Improving a helical minibinder against a DUF7793 protein

The target is a DUF7793 domain-containing protein from Flavobacteriaceae, possibly one domain of a longer chain: MGKTGYGNNQVADIHIDNGILHFVYKPNTILNLKNATAAVNQRLAVQKDRAYPIFCDVRGLVSSDKEGRDYLAKQGSVLVKAVGILASDPLTNRIISFYMNNSKPRIPTKVFSQRFAALSFLEKFTGSK

The starting binder has 63 residues: MSELERLERLYEQLLQDFEDYVEEYLNSGDGSISEESFKNYYSEFQELAALIRISIIIRRAQQ

In silico complex, binder last:
Amino acid sequence: MGKTGYGNNQVADIHIDNGILHFVYKPNTILNLKNATAAVNQRLAVQKDRAYPIFCDVRGLVSSDKEGRDYLAKQGSVLVKAVGILASDPLTNRIISFYMNNSKPRIPTKVFSQRFAALSFLEKFTGSK
Amino acid sequence: MSELERLERLYEQLLQDFEDYVEEYLNSGDGSISEESFKNYYSEFQELAALIRISIIIRRAQQ
């Protein structure tokens, strides 16, 4: 039984509730290639080949770099039906919205200032497929 | 990391991403980035860059 993959590879708290995967970045997380890779692997392990709408709480992120963002733009969409992103403040919301709008995501993706709005958006995608 | 440091990193990243986008636009002779798309990107970039710079100026003055 190999345990080396379980060490410090957890960058988020993940659980599934009412057909929505809740992905909450831990405090003081830097979104670089290493952590982006770990985040996607962590999510996929929980999903077990099923696609989900994703509630993504990014309030724990303190910075990002291009390699991390690019990795999420490619592999981050695997088995994802939609993404609702919760941002911490208006400036951060503007920055995330700018990057999302210009990355041309293949899946429905929106940024919200309030949790309930993000979850309401995602509820439309909880059907089986 | 301090809030000023965070804002400075955000500004640097935004400038680099804009430079990359401009290069992509100028090298896309086949029109993969339309003039309208470029103008919209540039407008949003200008607004966001100004907001971050203002935030940096205020933070420096408060030190």

The site on the target includes a helical stretch carrying the hydrophobic L91, I95, F98 and Y99, along with T92, R94 and N102. Next to it, a loop containing V62, S63, S64 and D65 leads into the helix that bears K66 and R69.

The binder meets this surface with two helices. On helix 1, L10 lies against the target's I95 and L14 against F98, while D17 forms a salt bridge with R69 and a hydrogen bond to Y99. On helix 2, Y41, E44, L48 and I52 cover the target from N102 to R94, and E47 pairs with the charge of R94. The binder's M1 rests on the target's V62.

Every structure and change in binding described here is a computational prediction, not an experimental observation. Each mutant is made from the running best and compared with it, and all changes are to the binder.

1. The mutant with D17W and D20Y ranks lower than the starting design. It has no reliable modelled pose, so only the old contacts can be read. D17 on helix 1 offers a carboxylate to the target's R69 and Y99, and tryptophan is both uncharged and much larger. D20 has no lasting contact to lose, which makes position 17 the likelier cause. The starting design remains the running best.

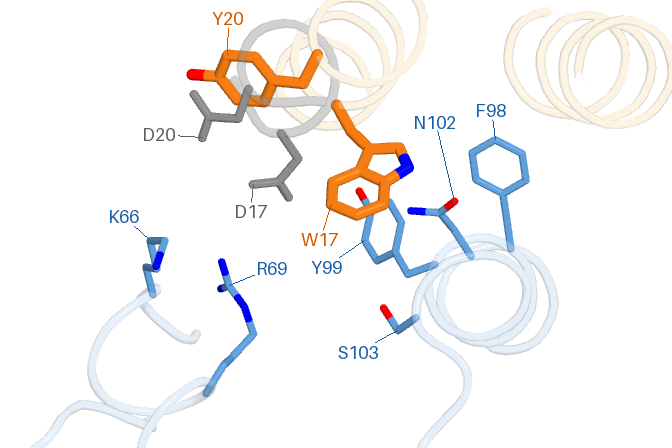
D17W and D20Y near the target's R69, F98, Y99 and N102, with old side chains in gray, new ones in orange and target residues in blue. The close-ups each come from a single predicted structure, whose polar contacts are dashed; a bond that most other predictions lack is treated as absent in the text.

2. Combining L10K with E47V is expected to reduce affinity sharply, and the model cannot place this mutant with confidence. L10K puts a charge where helix 1 meets the target's I95, and burying lysine against a hydrocarbon side chain is usually costly. E47V removes the acid on helix 2 that pairs with the target's R94. Either could contribute, and both are discarded.

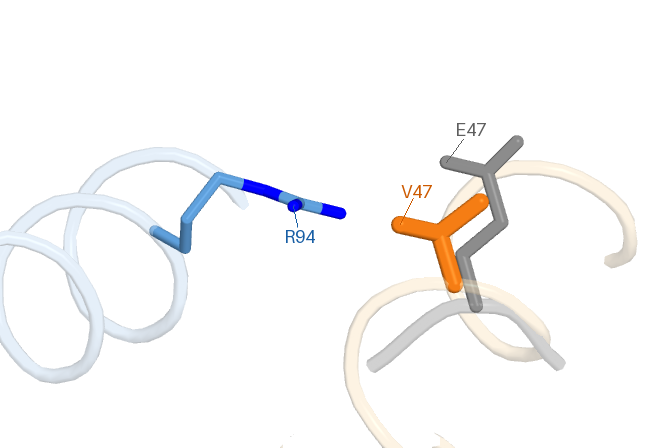
E47V beside the target's R94, with the mutant laid onto the earlier design's pose.

3. With D20E, Y41L and L48F, the design ranks far lower and has no dependable pose. D20E is a mild change at a position without steady contact, but the other two alter the contact face of helix 2. Y41L takes an aromatic ring away from the target's F98 and N102. L48F pushes a rigid ring in among R94, I95 and F98, where it may not fit. None of the three is kept.

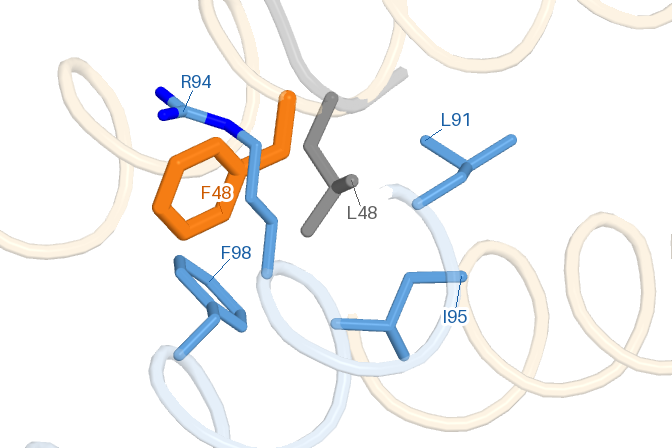
L48F among the target's L91, R94, I95 and F98.

4. A large drop in affinity is predicted for R6K with I52Q, again without a trustworthy pose. R6 on helix 1 only grazes the target's T92, and lysine preserves its charge. I52 on helix 2 sits against the target's I95, where the amide of glutamine would plausibly lose water without finding a hydrogen-bonding partner. The starting design is still the running best.

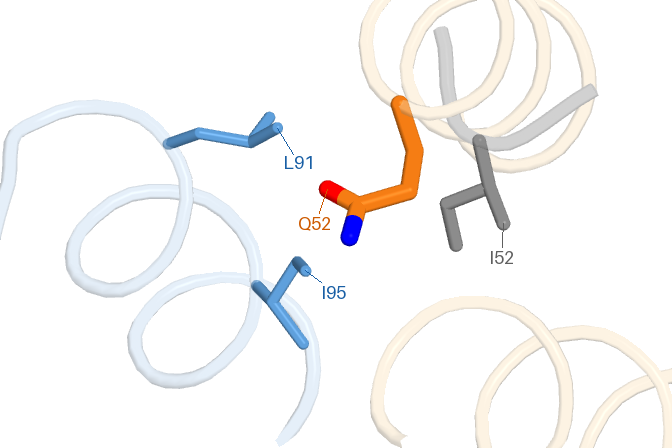
I52Q next to the target's L91 and I95.

5. L15V together with E44A is expected to enhance affinity. Position 15 on helix 1 makes no steady contact as either residue. Position 44 on helix 2 touches the target's F98 both before and after, but now presents a methyl group in place of an acid. Elsewhere, the binder's F45 also reaches F98, R6 settles against V62, and Q13 meets D65. A small, helix-favoring residue may let helix 2 sit closer to the F98 ring, though L15V could share the credit. This mutant becomes the running best.

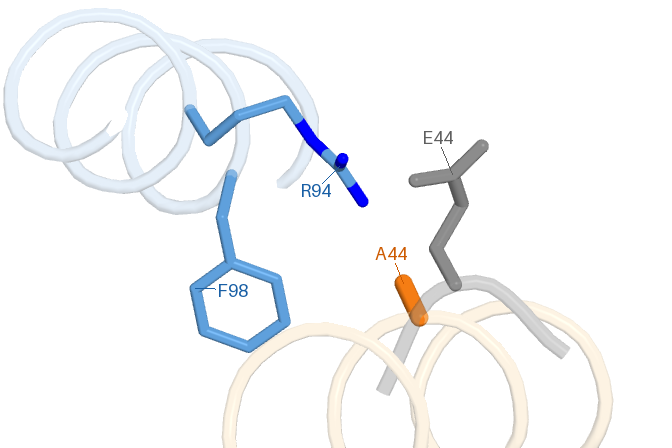
E44A near the target's R94 and F98.

6. The pair A44W and L48I, both on helix 2, ranks far lower. W44 reaches the target's I95 as well as F98, while I48 loses F98 and picks up L91. Helix 1 responds too: the binder's L14 moves from F98 to I95, R6 leaves V62 for a salt bridge with D89, and Q13 trades its contact with D65 for a hydrogen bond to the S64 backbone. The rearrangement suggests that added bulk and altered branching disturb the fit around F98, and the new polar bonds do not make up the loss. Both changes are dropped.

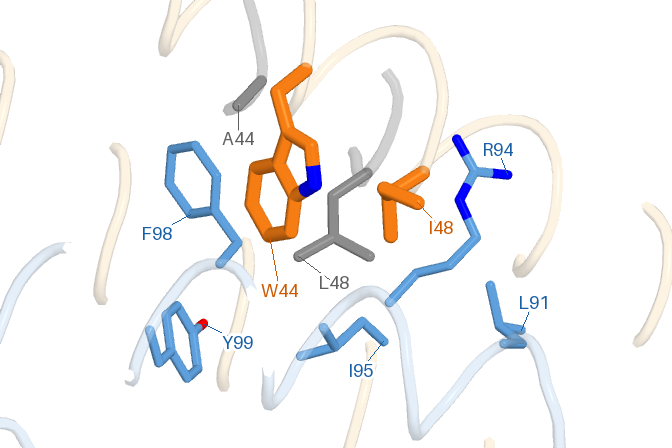
L48I and A44W against the target's L91, R94, I95, F98 and Y99.

7. R9L and L10I, neighbors on helix 1, are expected to enhance affinity greatly. Position 9 stays peripheral, brushing the target's I30 as arginine and S63 as leucine. I10 keeps the contact with I95 and adds V62, and the binder's R6 gains a hydrogen bond to T92. Isoleucine is as hydrophobic as leucine but branches nearer the backbone, which may suit the space between the target's loop and helix. The effect of R9L cannot be separated from this, and both changes enter the running best.

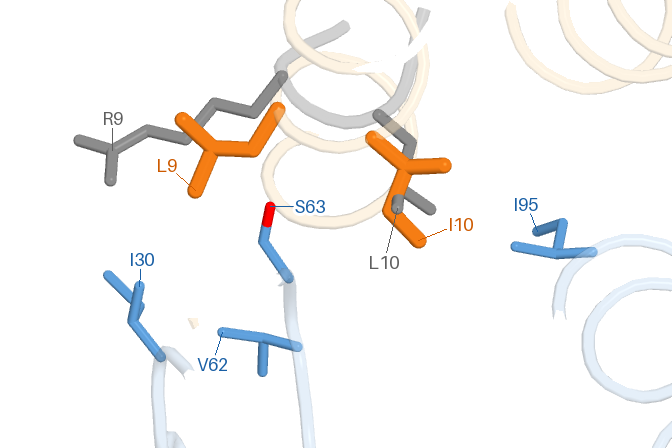
L10I and R9L with the target's I30, V62, S63 and I95.

8. Three changes on helix 2, Y41F, F45Y and S55D, give a mutant that ranks lower. F41 still meets the target's F98 and N102, and Y45 still meets F98, so the contacts say little about the effect of moving a hydroxyl. D55 makes fuller contact with the target's L91 than serine does, but a carboxylate is a poor chemical match for leucine. That mismatch is one possible cause, and the running best is unchanged.

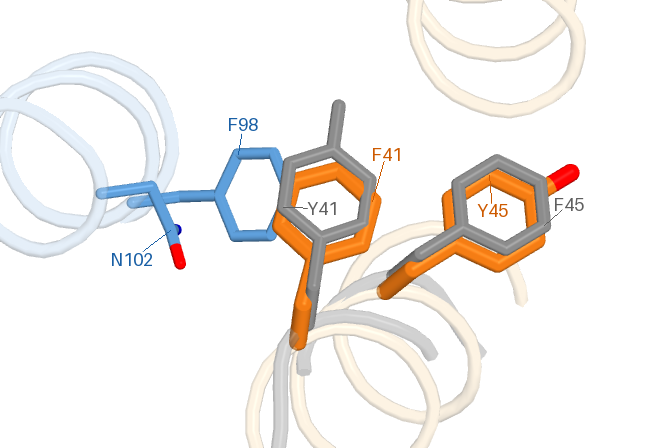
Y41F and F45Y beside the target's F98 and N102.

9. D30E with S32K is expected to leave affinity about the same. Both positions lie in the loop joining the binder's helices, and neither holds a contact with the target before or after. Polar residues that face solvent can often be exchanged with little effect. The changes are not carried forward.

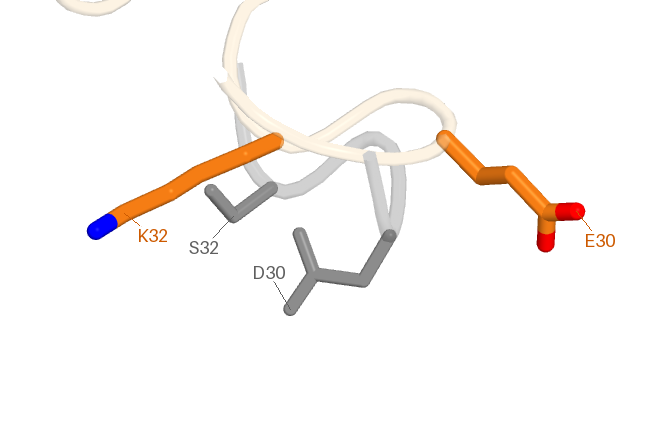
D30E and S32K, with no target residue close enough to be drawn.

10. Changing helix 1 with Q13L and L14M ranks the design far lower. Q13 lies along the target's S64 and D65, whereas L13 only skims S63 and S64. M14 leaves F98 for Y99, and the binder's L9 comes to rest on S63. Glutamine probably suits this polar loop better than leucine does, and flexible methionine may be a poor substitute for leucine against F98. Neither change is kept.

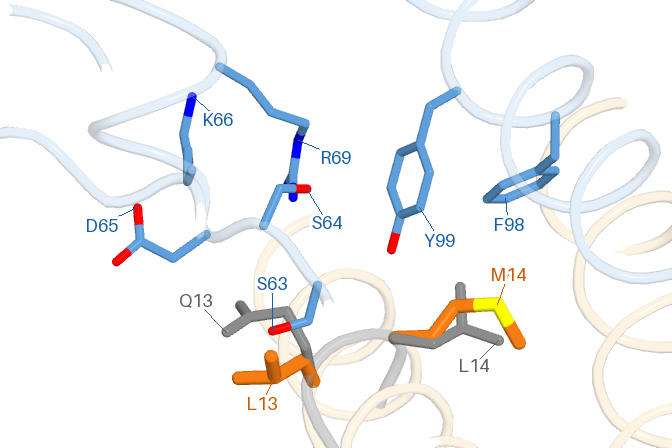
Q13L and L14M near the target's S63, S64, D65, F98 and Y99.

11. Q13H, L14W and Y41L together are expected to reduce affinity severely, and no convincing pose emerges. Histidine is polar but lacks the reach and flexibility that Q13 has along the target's S64 and D65. The other changes flank the target's F98, adding bulk on helix 1 and removing a ring on helix 2. Y41L is shared with mutant 3, which casts suspicion on it without isolating it. The running best stands.

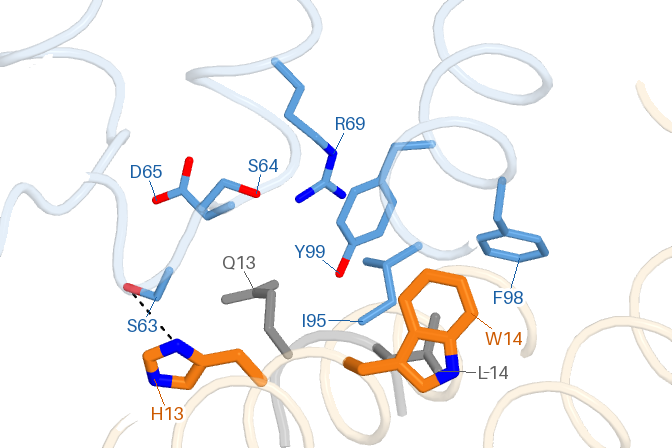
Q13H and L14W with the target's S64, D65, I95, F98 and Y99.

12. The mutant carrying Y21K on helix 1 and Q46E on helix 2 ranks about level with the running best. Neither position engages the target steadily, with the old side chain or the new. The binder's L51 gains a contact with the target's R94, but this brings no clear benefit, and the changes are set aside.

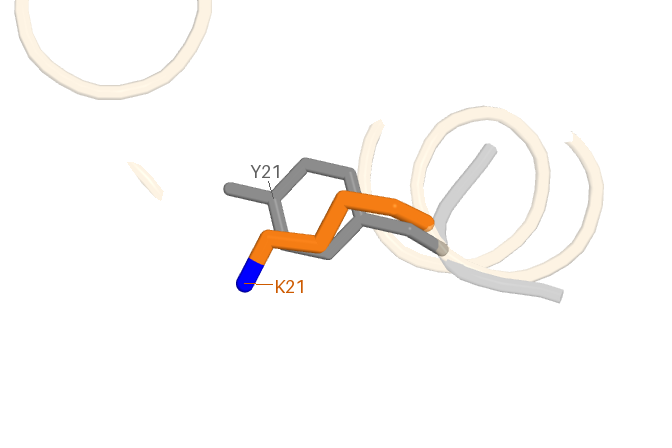
Y21K, with no target residue near enough to be shown.

13. Affinity is expected to rise with I54E, S55H and I58A, toward the end of helix 2. Positions 54 and 58 stay clear of the target. H55 lies against the target's L91, which serine scarcely reaches, and the binder's L51 now contacts L91 and R94. Aspartate at 55 also reaches L91 in mutant 8, so any advantage of histidine may come from its flat, largely uncharged ring. Replacing two isoleucines outside the interface could help as well. All three changes pass into the new running best.

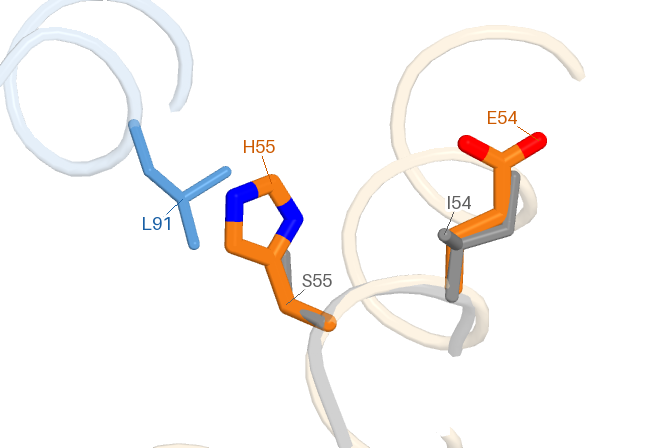
S55H and I54E near the target's L91.

14. R6L, L7I and L51F yield a design that ranks far lower. R6 on helix 1 rests on the target's V62 and hydrogen-bonds to T92, and L6 does neither. I7 makes firmer contact with L91, while F51 on helix 2 keeps L91 and R94. Yet the binder's M1 loses V62, I10 loses I95 and Q13 loses S64. Helix 1 appears to loosen, whether from losing the arginine or from crowding near L91. The mutant is discarded.

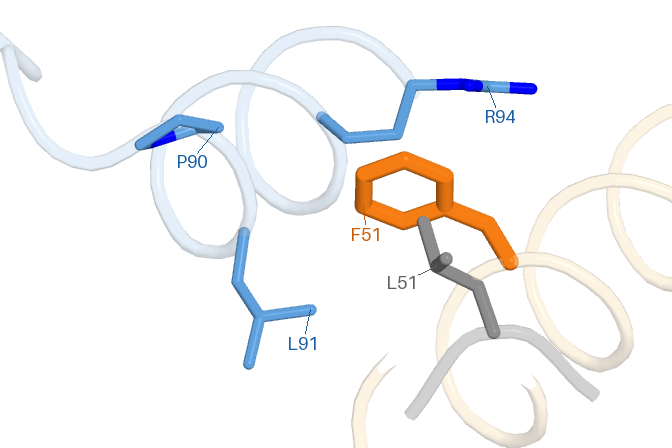
L51F beside the target's P90, L91 and R94.

15. Pairing D17W with L51W is expected to reduce affinity greatly, and the pose becomes uncertain. As in mutant 1, tryptophan at 17 cannot reproduce the salt bridge with the target's R69 or accept a hydrogen bond from Y99. At 51, it brings a ring system larger than the phenylalanine of mutant 14 to the space by L91 and R94. Both changes are plausible liabilities, and neither is retained.

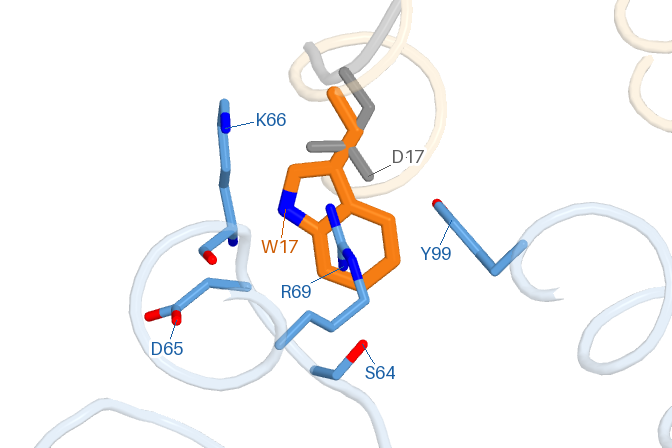
D17W near the target's D65, K66, R69 and Y99, with the mutant laid onto the earlier design's pose.

16. L9A with A44I ranks far lower. A9 on helix 1 gives up the faint contact that leucine has with the target's V62. I44 on helix 2 still touches F98, but the binder's F45 no longer does, while E47 regains its salt bridge with R94. This resembles the starting arrangement with E44 and suggests that a larger residue at 44 holds F45 away from F98, although L9A may also matter. The running best stays.

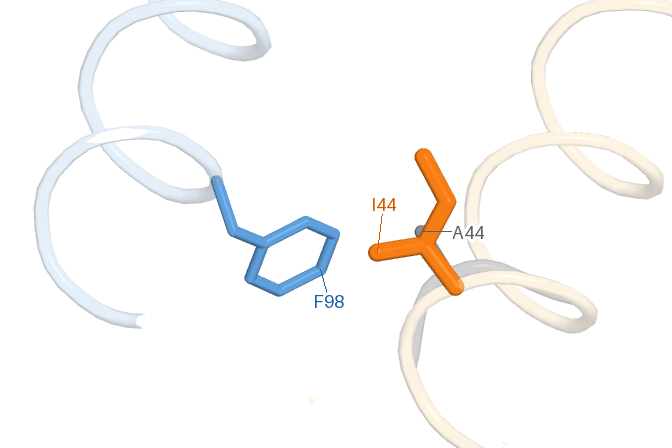
A44I against the target's F98.

17. L7F, Q13A and L48A are expected to reduce affinity steeply, and the model finds no secure placement. L48A removes most of a helix 2 side chain that spans the target's R94, I95 and F98, probably leaving a hollow. On helix 1, Q13A shortens the residue lying along S64 and D65, and L7F adds bulk near L91. These changes are not adopted.

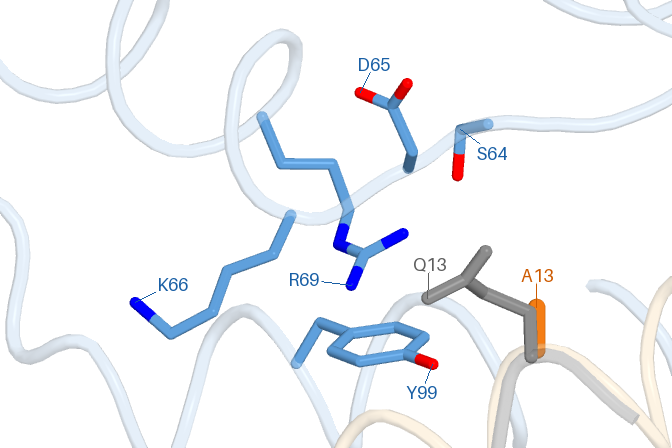
Q13A near the target's S64, D65, K66, R69 and Y99.

The best design overall is mutant 13, which carries R9L, L10I, L15V, E44A, I54E, S55H and I58A. It ranks far higher than the start, and its interface is predicted with confidence: MSELERLELIYEQLVQDFEDYVEEYLNSGDGSISEESFKNYYSAFQELAALIREHIIARRAQQ

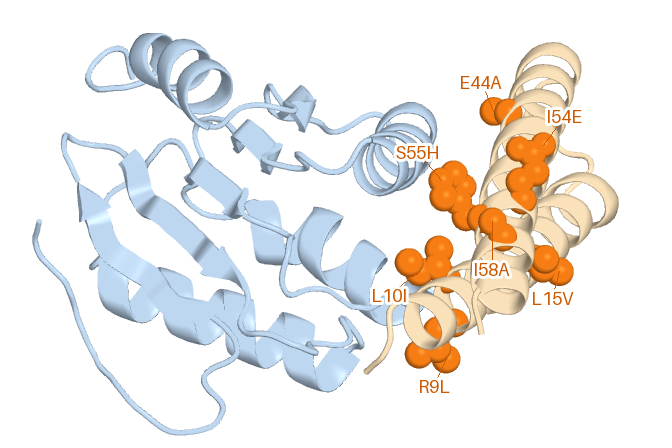
The whole final complex, with the target in pale blue, the binder in pale orange and the side chains that differ from the start as orange spheres.

The predictions favor a closely fitted hydrophobic center over the target's I95 and F98, though every change is tested in combination and single-residue preferences are inferences. The binder covers I95 with I10, L48 and I52, and surrounds F98 with L14, L48 and the aromatic Y41 and F45, leaving only a small alanine at 44. Farther along, L51 and H55 cover the target's L91. At the edges, the predictions favor polar partners: the binder's D17 for R69 and Y99, Q13 along S64 and D65, and R6 for T92 and V62.

The model disfavors mutants that put charged or polar groups against I95, add bulk at binder positions 14, 44 or 51, reshape L48, or replace the polar residues at 6, 13 and 17. The tested changes at 21, 30, 32 and 46 make little predicted difference. Extra contacts do not by themselves signal improvement, and what this target appears to reward is side chains of matching size and polarity that keep both helices seated.